# Binder design against pantothenate synthetase

Target, pantothenate synthetase from Burkholderiales (possibly a single domain): MRTLVNVHIPHEPFNTLMRNGSVGAVIEQIIQECKPEVIYFTEQSRRRGAVLVVDIAQPGDLPSIAEPWFLKFNAECEFRIAMKPEDLQKAELDRLGAKWK

Starting binder, a 64-residue minibinder: MKRILTVYEDIDGMSEEEIQELIEELVEAFYKWKKSLSKAEGKDLEGSLSMKKDGNTLTIISTI

Folding the sequences together gives this model.
């Protein structure tokens, strides 16, 4: 099942890793292990973050996705099930279409 | 270090039996995670699991 992951990254240890030049290598290691479909890095309201889309087999996989972010960045993680347009159309689009008539 | 993991599940169209199975899977996943972390740190870690149903959204907050 495809899942949207929001990662909230505190200033430390991120800033220390950036100053010593190692932050890129840490992120690259996480990407190689997690293998997200997409990843974007964000900054909003003075807060760094990342947004990932990952495909997981079961809810028990979520801690494995989050743990590298916890350990390397002291982060917080939020997960949301992402519904693709084709999943919506496959399931209930004909009934939802009645609303638009 | 406090690990906060939040999950938002869309339960629209799920039966009560399907919702119960999902809850049981999430509870099992939490205790397996807590046990694995406790082994790695060499002590029994404390943690909490809370669940809230709000309309068609089940919110699960895990803290260890």

All structures and binding effects here are computed predictions, and only experiments could confirm them.

## The binder's first strand

E9W, in the binder's first strand, was predicted to improve binding greatly and became the baseline. The starting binder could not be placed reliably on the target, whereas W9 settled against target M1, P59 and I81. A broad aromatic ring probably suited this nonpolar patch better than a carboxylate, which is costly to bury.

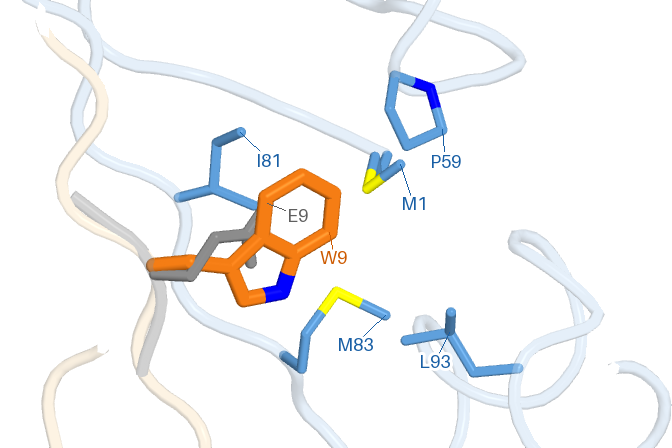
E9W near target M1, P59 and I81, with the old binder overlaid on the new pose (old side chain gray, new orange, target blue). Throughout, dashed lines are the polar contacts of just the one model drawn; only those that persist from model to model count as bonds in the text.

Y8R, one position earlier, ranked lower and was dropped. Both side chains lay against target E78 and R80, and the backbone hydrogen bonds to target F79 and I81 held. Arginine added a salt bridge to E78 but brought its positive charge close to R80, while binder V7 lost touch with F79. Repulsion may have outweighed the new attraction.

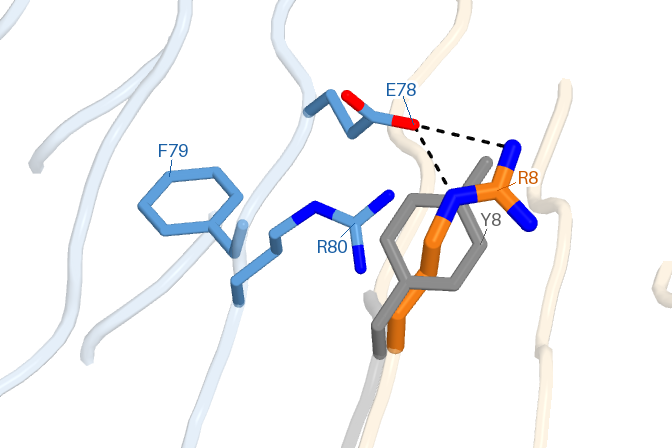
Y8R beside target E78, F79 and R80.

With strand mutations L5I and Y8F and helix mutation E25T, computed binding went down, so the baseline stood. I5 kept leucine's contacts with target P63, A66, F70 and F79, F8 kept those of tyrosine, and T25 rested more firmly on target P59. Binder V7 lost target L62, but no single mutation could be blamed.

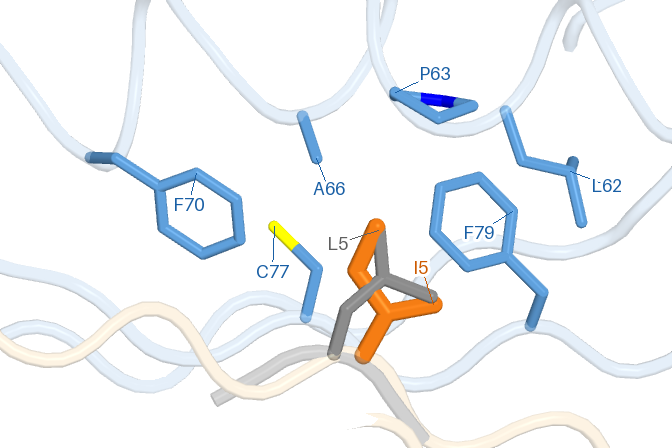
L5I among target P63, A66, F70 and F79.

L5M and D12I together ranked higher and were carried forward. On the strand, M5 retained target P63 and F79 and exchanged A66 and F70 for L62. In the following loop, I12 reached target M83 and L88, where aspartate had made no lasting contact. Binder Y8 let go of target E78. Either methionine's flexible fit or the loop's added nonpolar surface could have helped.

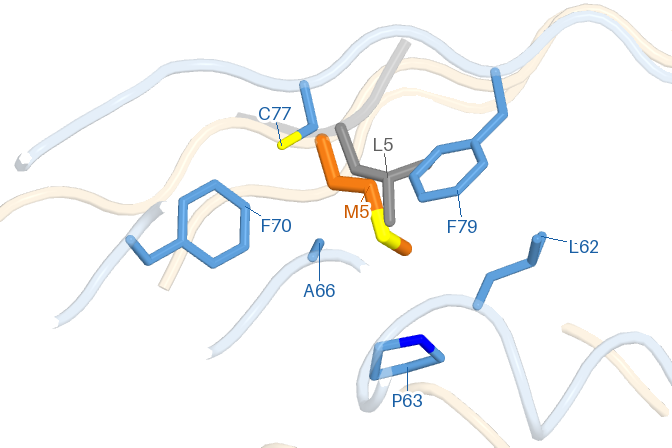
L5M near target L62, P63, A66, F70 and F79.

## Around target P59, I81 and M83

The predicted effect of D10P, at the end of the strand, was positive, and it joined the baseline. Aspartate had only grazed target I81 and M83, while proline nestled against both. Its compact, uncharged ring plausibly matched these hydrophobic neighbours, and may also have stiffened the backbone.

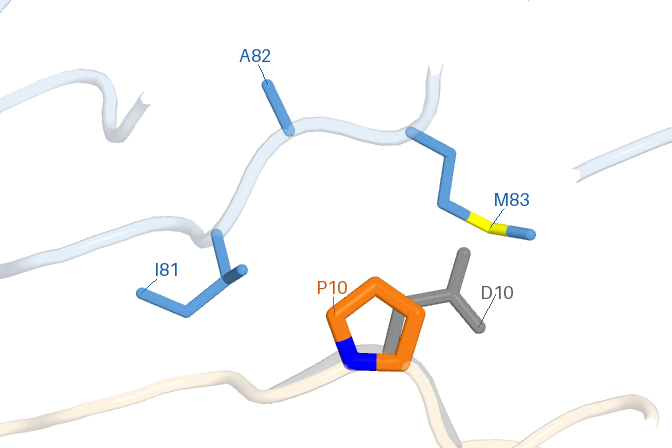
D10P beside target I81 and M83.

W9Q was predicted to impair binding and was set aside. Glutamine kept target I81 but gave up M1 and P59. Binder V7 gained contact with I81, yet this apparently could not make up for replacing a wide ring with a smaller, polar side chain.

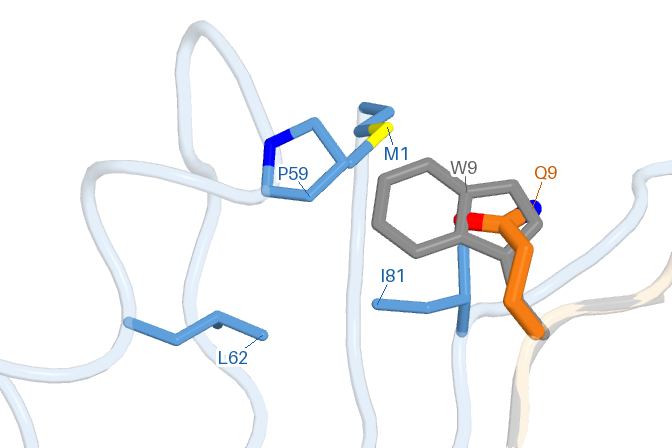
W9Q near target M1, P59 and I81.

Combining W9L in the strand, I12L in the loop and A29I in the helix sent computed binding far down, and none was kept. L9 reached only target I81, and L12 slipped off target M83. Although I29 pressed closer to target P59 and G60, binder L26 lost P59 and binder P10 lost M83. Binder Y8 gained a hydrogen bond to target E78 but lost its backbone bond to I81. Staying hydrophobic evidently did not preserve the fit.

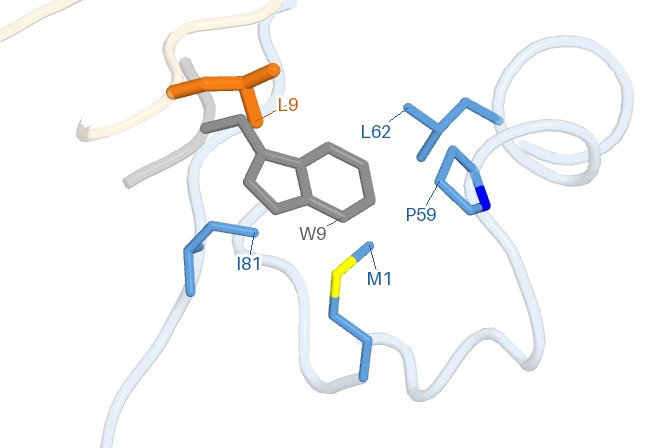
W9L near target M1, P59 and I81.

## The strand and helix around target E67, F70 and F79

The design with M1S, I4R and L26Y ranked higher and became the baseline. At the binder's N-terminus, serine gave up methionine's contacts with target F70 and L71. On the strand, R4 lay against target E76 and kept the backbone bond to target C77, just as isoleucine had. In the helix, Y26 replaced leucine on target P59. Arginine near an acidic residue may be favourable, but no salt bridge appeared, and the contacts left the gain unexplained.

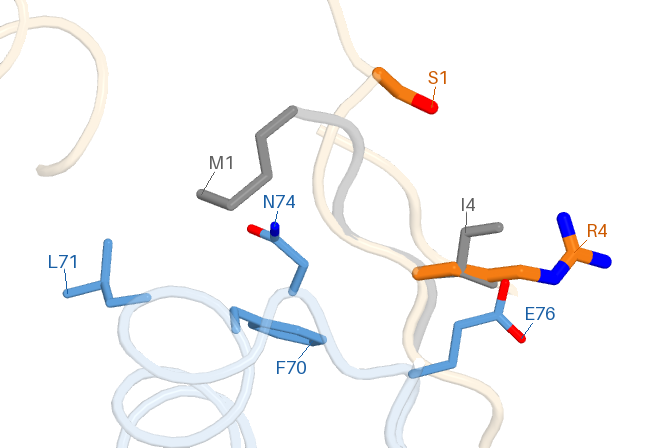
I4R and M1S near target F70, L71 and E76.

Computed binding went down with the strand mutation V7L, so valine stayed. Leucine kept target L62 and F79 and added I81, while binder M5 picked up target C77. The extra contacts did not account for the decline, though valine's stronger preference for strands may have mattered.

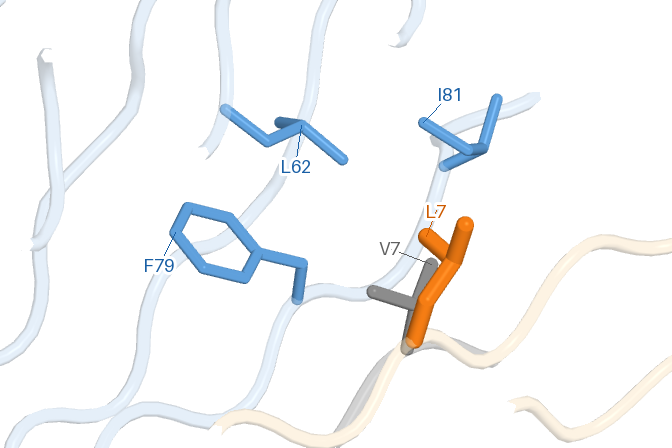
V7L among target L62, F79 and I81.

R3I in the strand with L37N in the helix ranked far lower, leaving the baseline unchanged. Binder R3 had lain against target F70 and formed a salt bridge with target E67, and isoleucine kept only F70. Position 37 merely brushed E67 before and after. Binder M5 shifted from target L62 to A66, and binder W33 lost F70. The missing charge pair was a likely contributor, although the mutations were not separated.

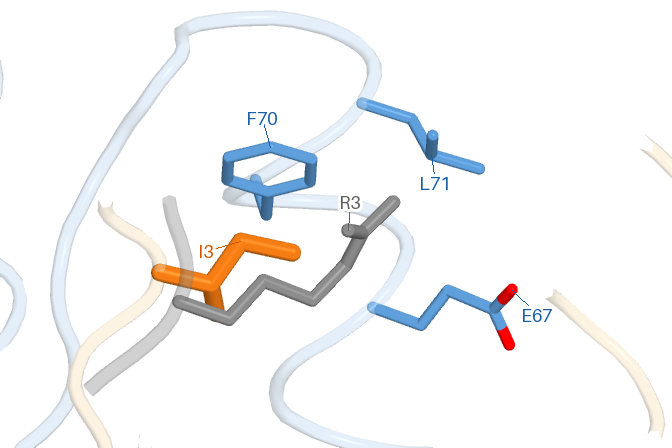
R3I near target E67, F70 and L71.

For the adjacent strand mutations R3Y and R4K, the predicted effect was strongly negative, and both were discarded. Y3 lay on target F70 and L71 but had no salt bridge to E67. K4 preserved the positive charge at its position, yet only skimmed target F70, E76 and C77, without the earlier backbone bond. This end of the strand seemed to have loosened.

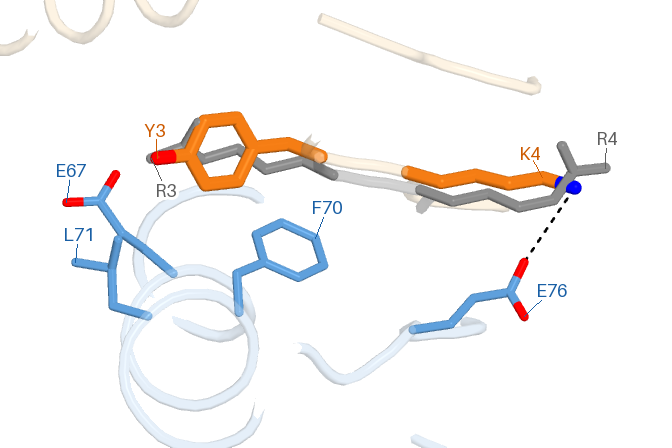
R3Y and R4K near target E67, F70, L71 and E76.

R3F alone was predicted to impair binding severely, so arginine remained. Phenylalanine touched target A66 and F70 but abandoned E67. Binder W33 traded target F70 for E67, and binder L22 gained target P59. This design isolated position 3, suggesting that nonpolar packing could not replace a side chain offering both a long hydrocarbon stem and a charged tip.

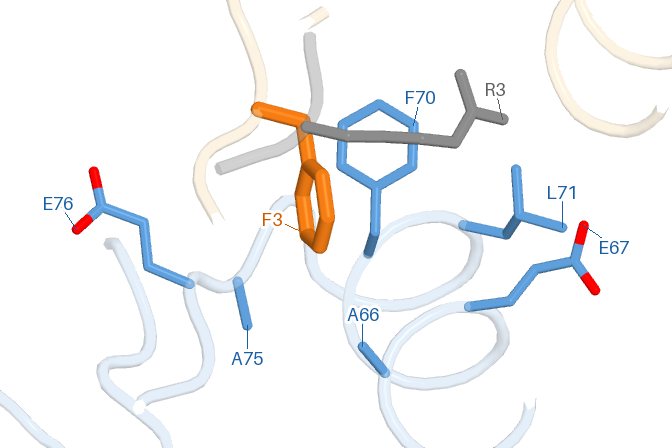
R3F near target A66, E67 and F70.

R3M, with E25V and Y26V in the helix, ranked far lower and was not adopted. No reliable bound arrangement emerged, so new contacts could not be assigned. Methionine could not supply the salt bridge to target E67, and valine was much smaller than the tyrosine that had covered target P59. Either loss could have contributed.

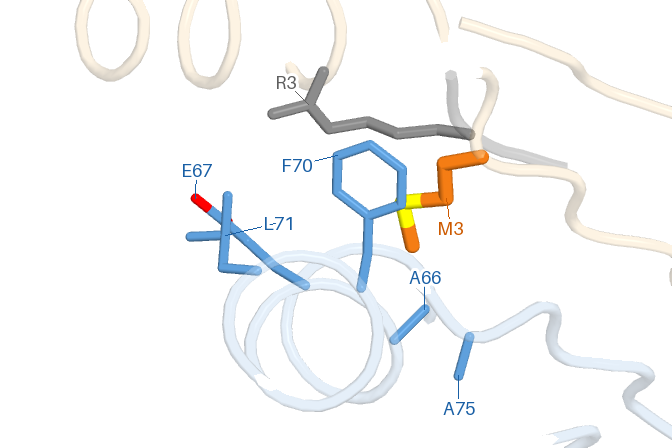
R3M with target E67, F70 and L71.

The helix mutation L37F had a negative predicted effect and was left out. Leucine had hardly reached target E67, whereas phenylalanine packed against it, and binder W33 gained a hydrogen bond to the same glutamate. A bulky nonpolar ring may have been a poor neighbour for the charge that binder R3 relied on.

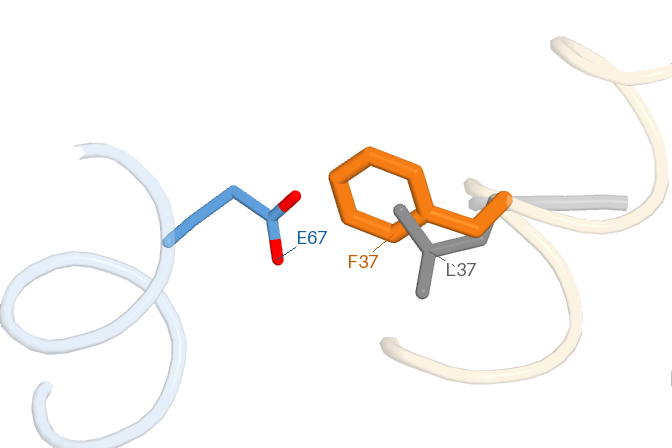
L37F beside target E67.

Computed binding fell sharply with M5Y and V7I in the strand plus E25V in the helix, and the baseline was retained. Y5 kept target P63, touched A66 and hydrogen-bonded to E67, but lost L62 and F79. I7 matched valine's contacts, and V25 leaned further onto target P59. Binder W33 moved from target F70 to S64 and E67. Tyrosine may have fitted the hydrophobic site poorly, though its effect was not isolated.

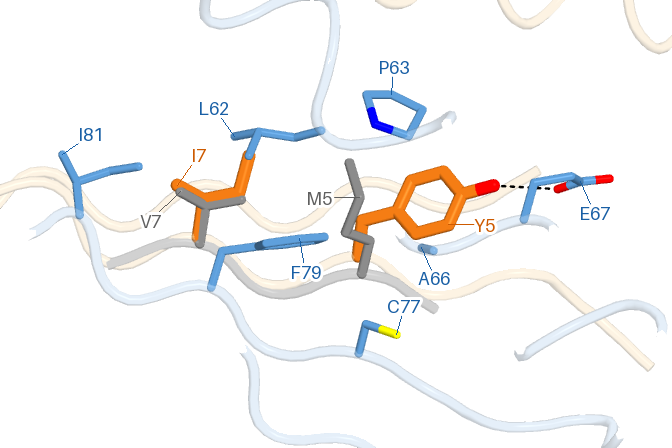
M5Y and V7I near target L62, P63, A66, E67 and F79.

## The strand beside target I81 and M83

P10Q ranked lower and was not carried forward. Glutamine held on to target M83 but lost I81, while elsewhere binder W33 formed a hydrogen bond to target E67. A flexible polar chain seemed less able than proline to sit against both hydrophobic residues.

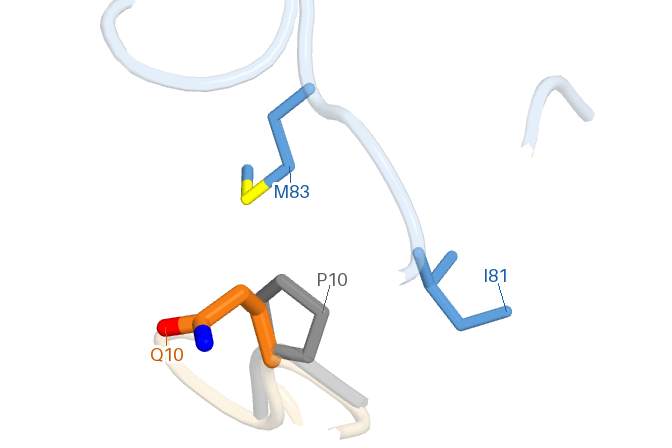
P10Q beside target I81 and M83.

P10W was also predicted to impair binding, so proline stayed. Tryptophan reached target L88 in place of I81 and M83, and binder I12 lost its contact with target A91. The large ring apparently could not occupy the small space that proline filled.

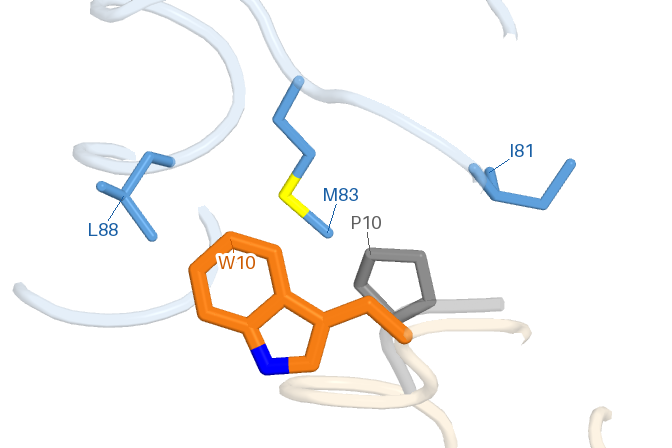
P10W near target I81, M83 and L88.

The predicted effect of W9E, P10D and S50T was strongly negative, and the baseline held. E9 touched only target I81, D10 just grazed M83, and binder I12 lost target M83 and A91. Position 50, in the second strand, made no lasting target contact either way. Restoring the original acidic pair beside a nonpolar surface was the likeliest cause.

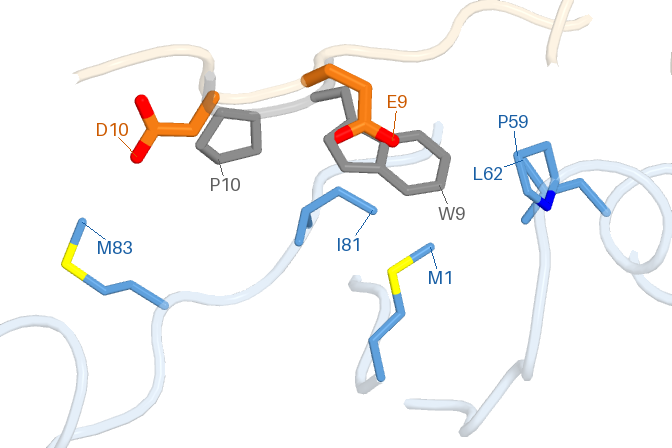
W9E and P10D near target M1, P59, I81 and M83.

T6I and P10L in the strand, with E25S in the helix, ranked far lower and were dropped. I6 preserved the backbone bonds to target C77 and F79 and added contact with E78. L10 kept target M83 but lost I81, and S25, like glutamate, only brushed target P59. The loss of I81 echoed the other proline replacements, but could not be singled out as the cause.

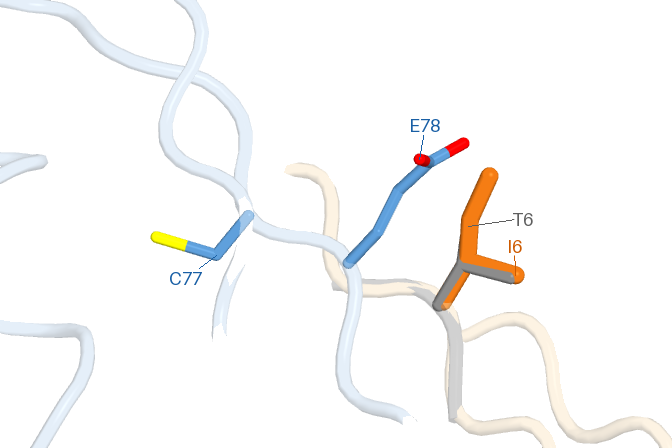
T6I beside target C77 and E78.

## The interface as a whole

The best design carried M1S, I4R, L5M, E9W, D10P, D12I and L26Y. It ranked far higher than the start and had a confidently predicted interface.

Its sequence: SKRRMTVYWPIIGMSEEEIQELIEEYVEAFYKWKKSLSKAEGKDLEGSLSMKKDGNTLTIISTI

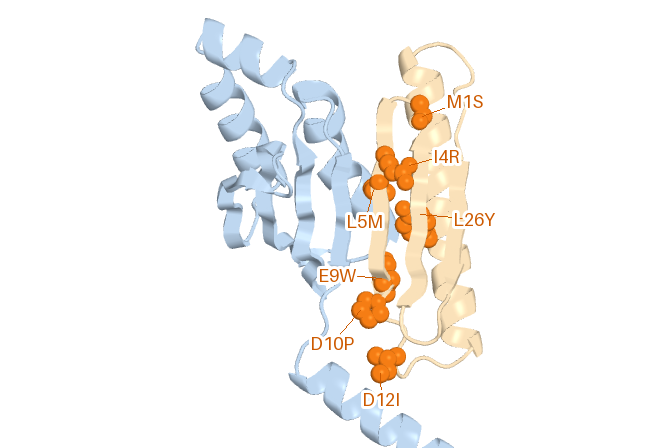
The final complex, with the target pale blue, the binder pale orange and side chains that differ from the start as orange spheres.

The predictions favoured a binder strand paired with the target's strand, with backbone hydrogen bonds from binder positions 4, 6 and 8 to target C77, F79 and I81. Along it, they favoured a large aromatic at 9 over target M1, P59 and I81, a compact proline at 10 against I81 and M83, and arginine at 3 to meet both E67 and F70.

Moderately sized nonpolar side chains suited the middle, with binder M5 and V7 on target L62 and F79. Binder I12 covered target M83 and A91, while helix residues Y26 and W33 covered target P59 and the P63/F70 patch. M5, I12 and Y26 arrived alongside other mutations, so their individual value remained uncertain.

The predictions argued against removing the charge at binder position 3, using smaller or acidic residues at 9, replacing proline at 10, placing a positive charge at 8 beside target R80, and adding bulk at 7 or 37. An extra contact or hydrogen bond was often not enough to raise computed binding.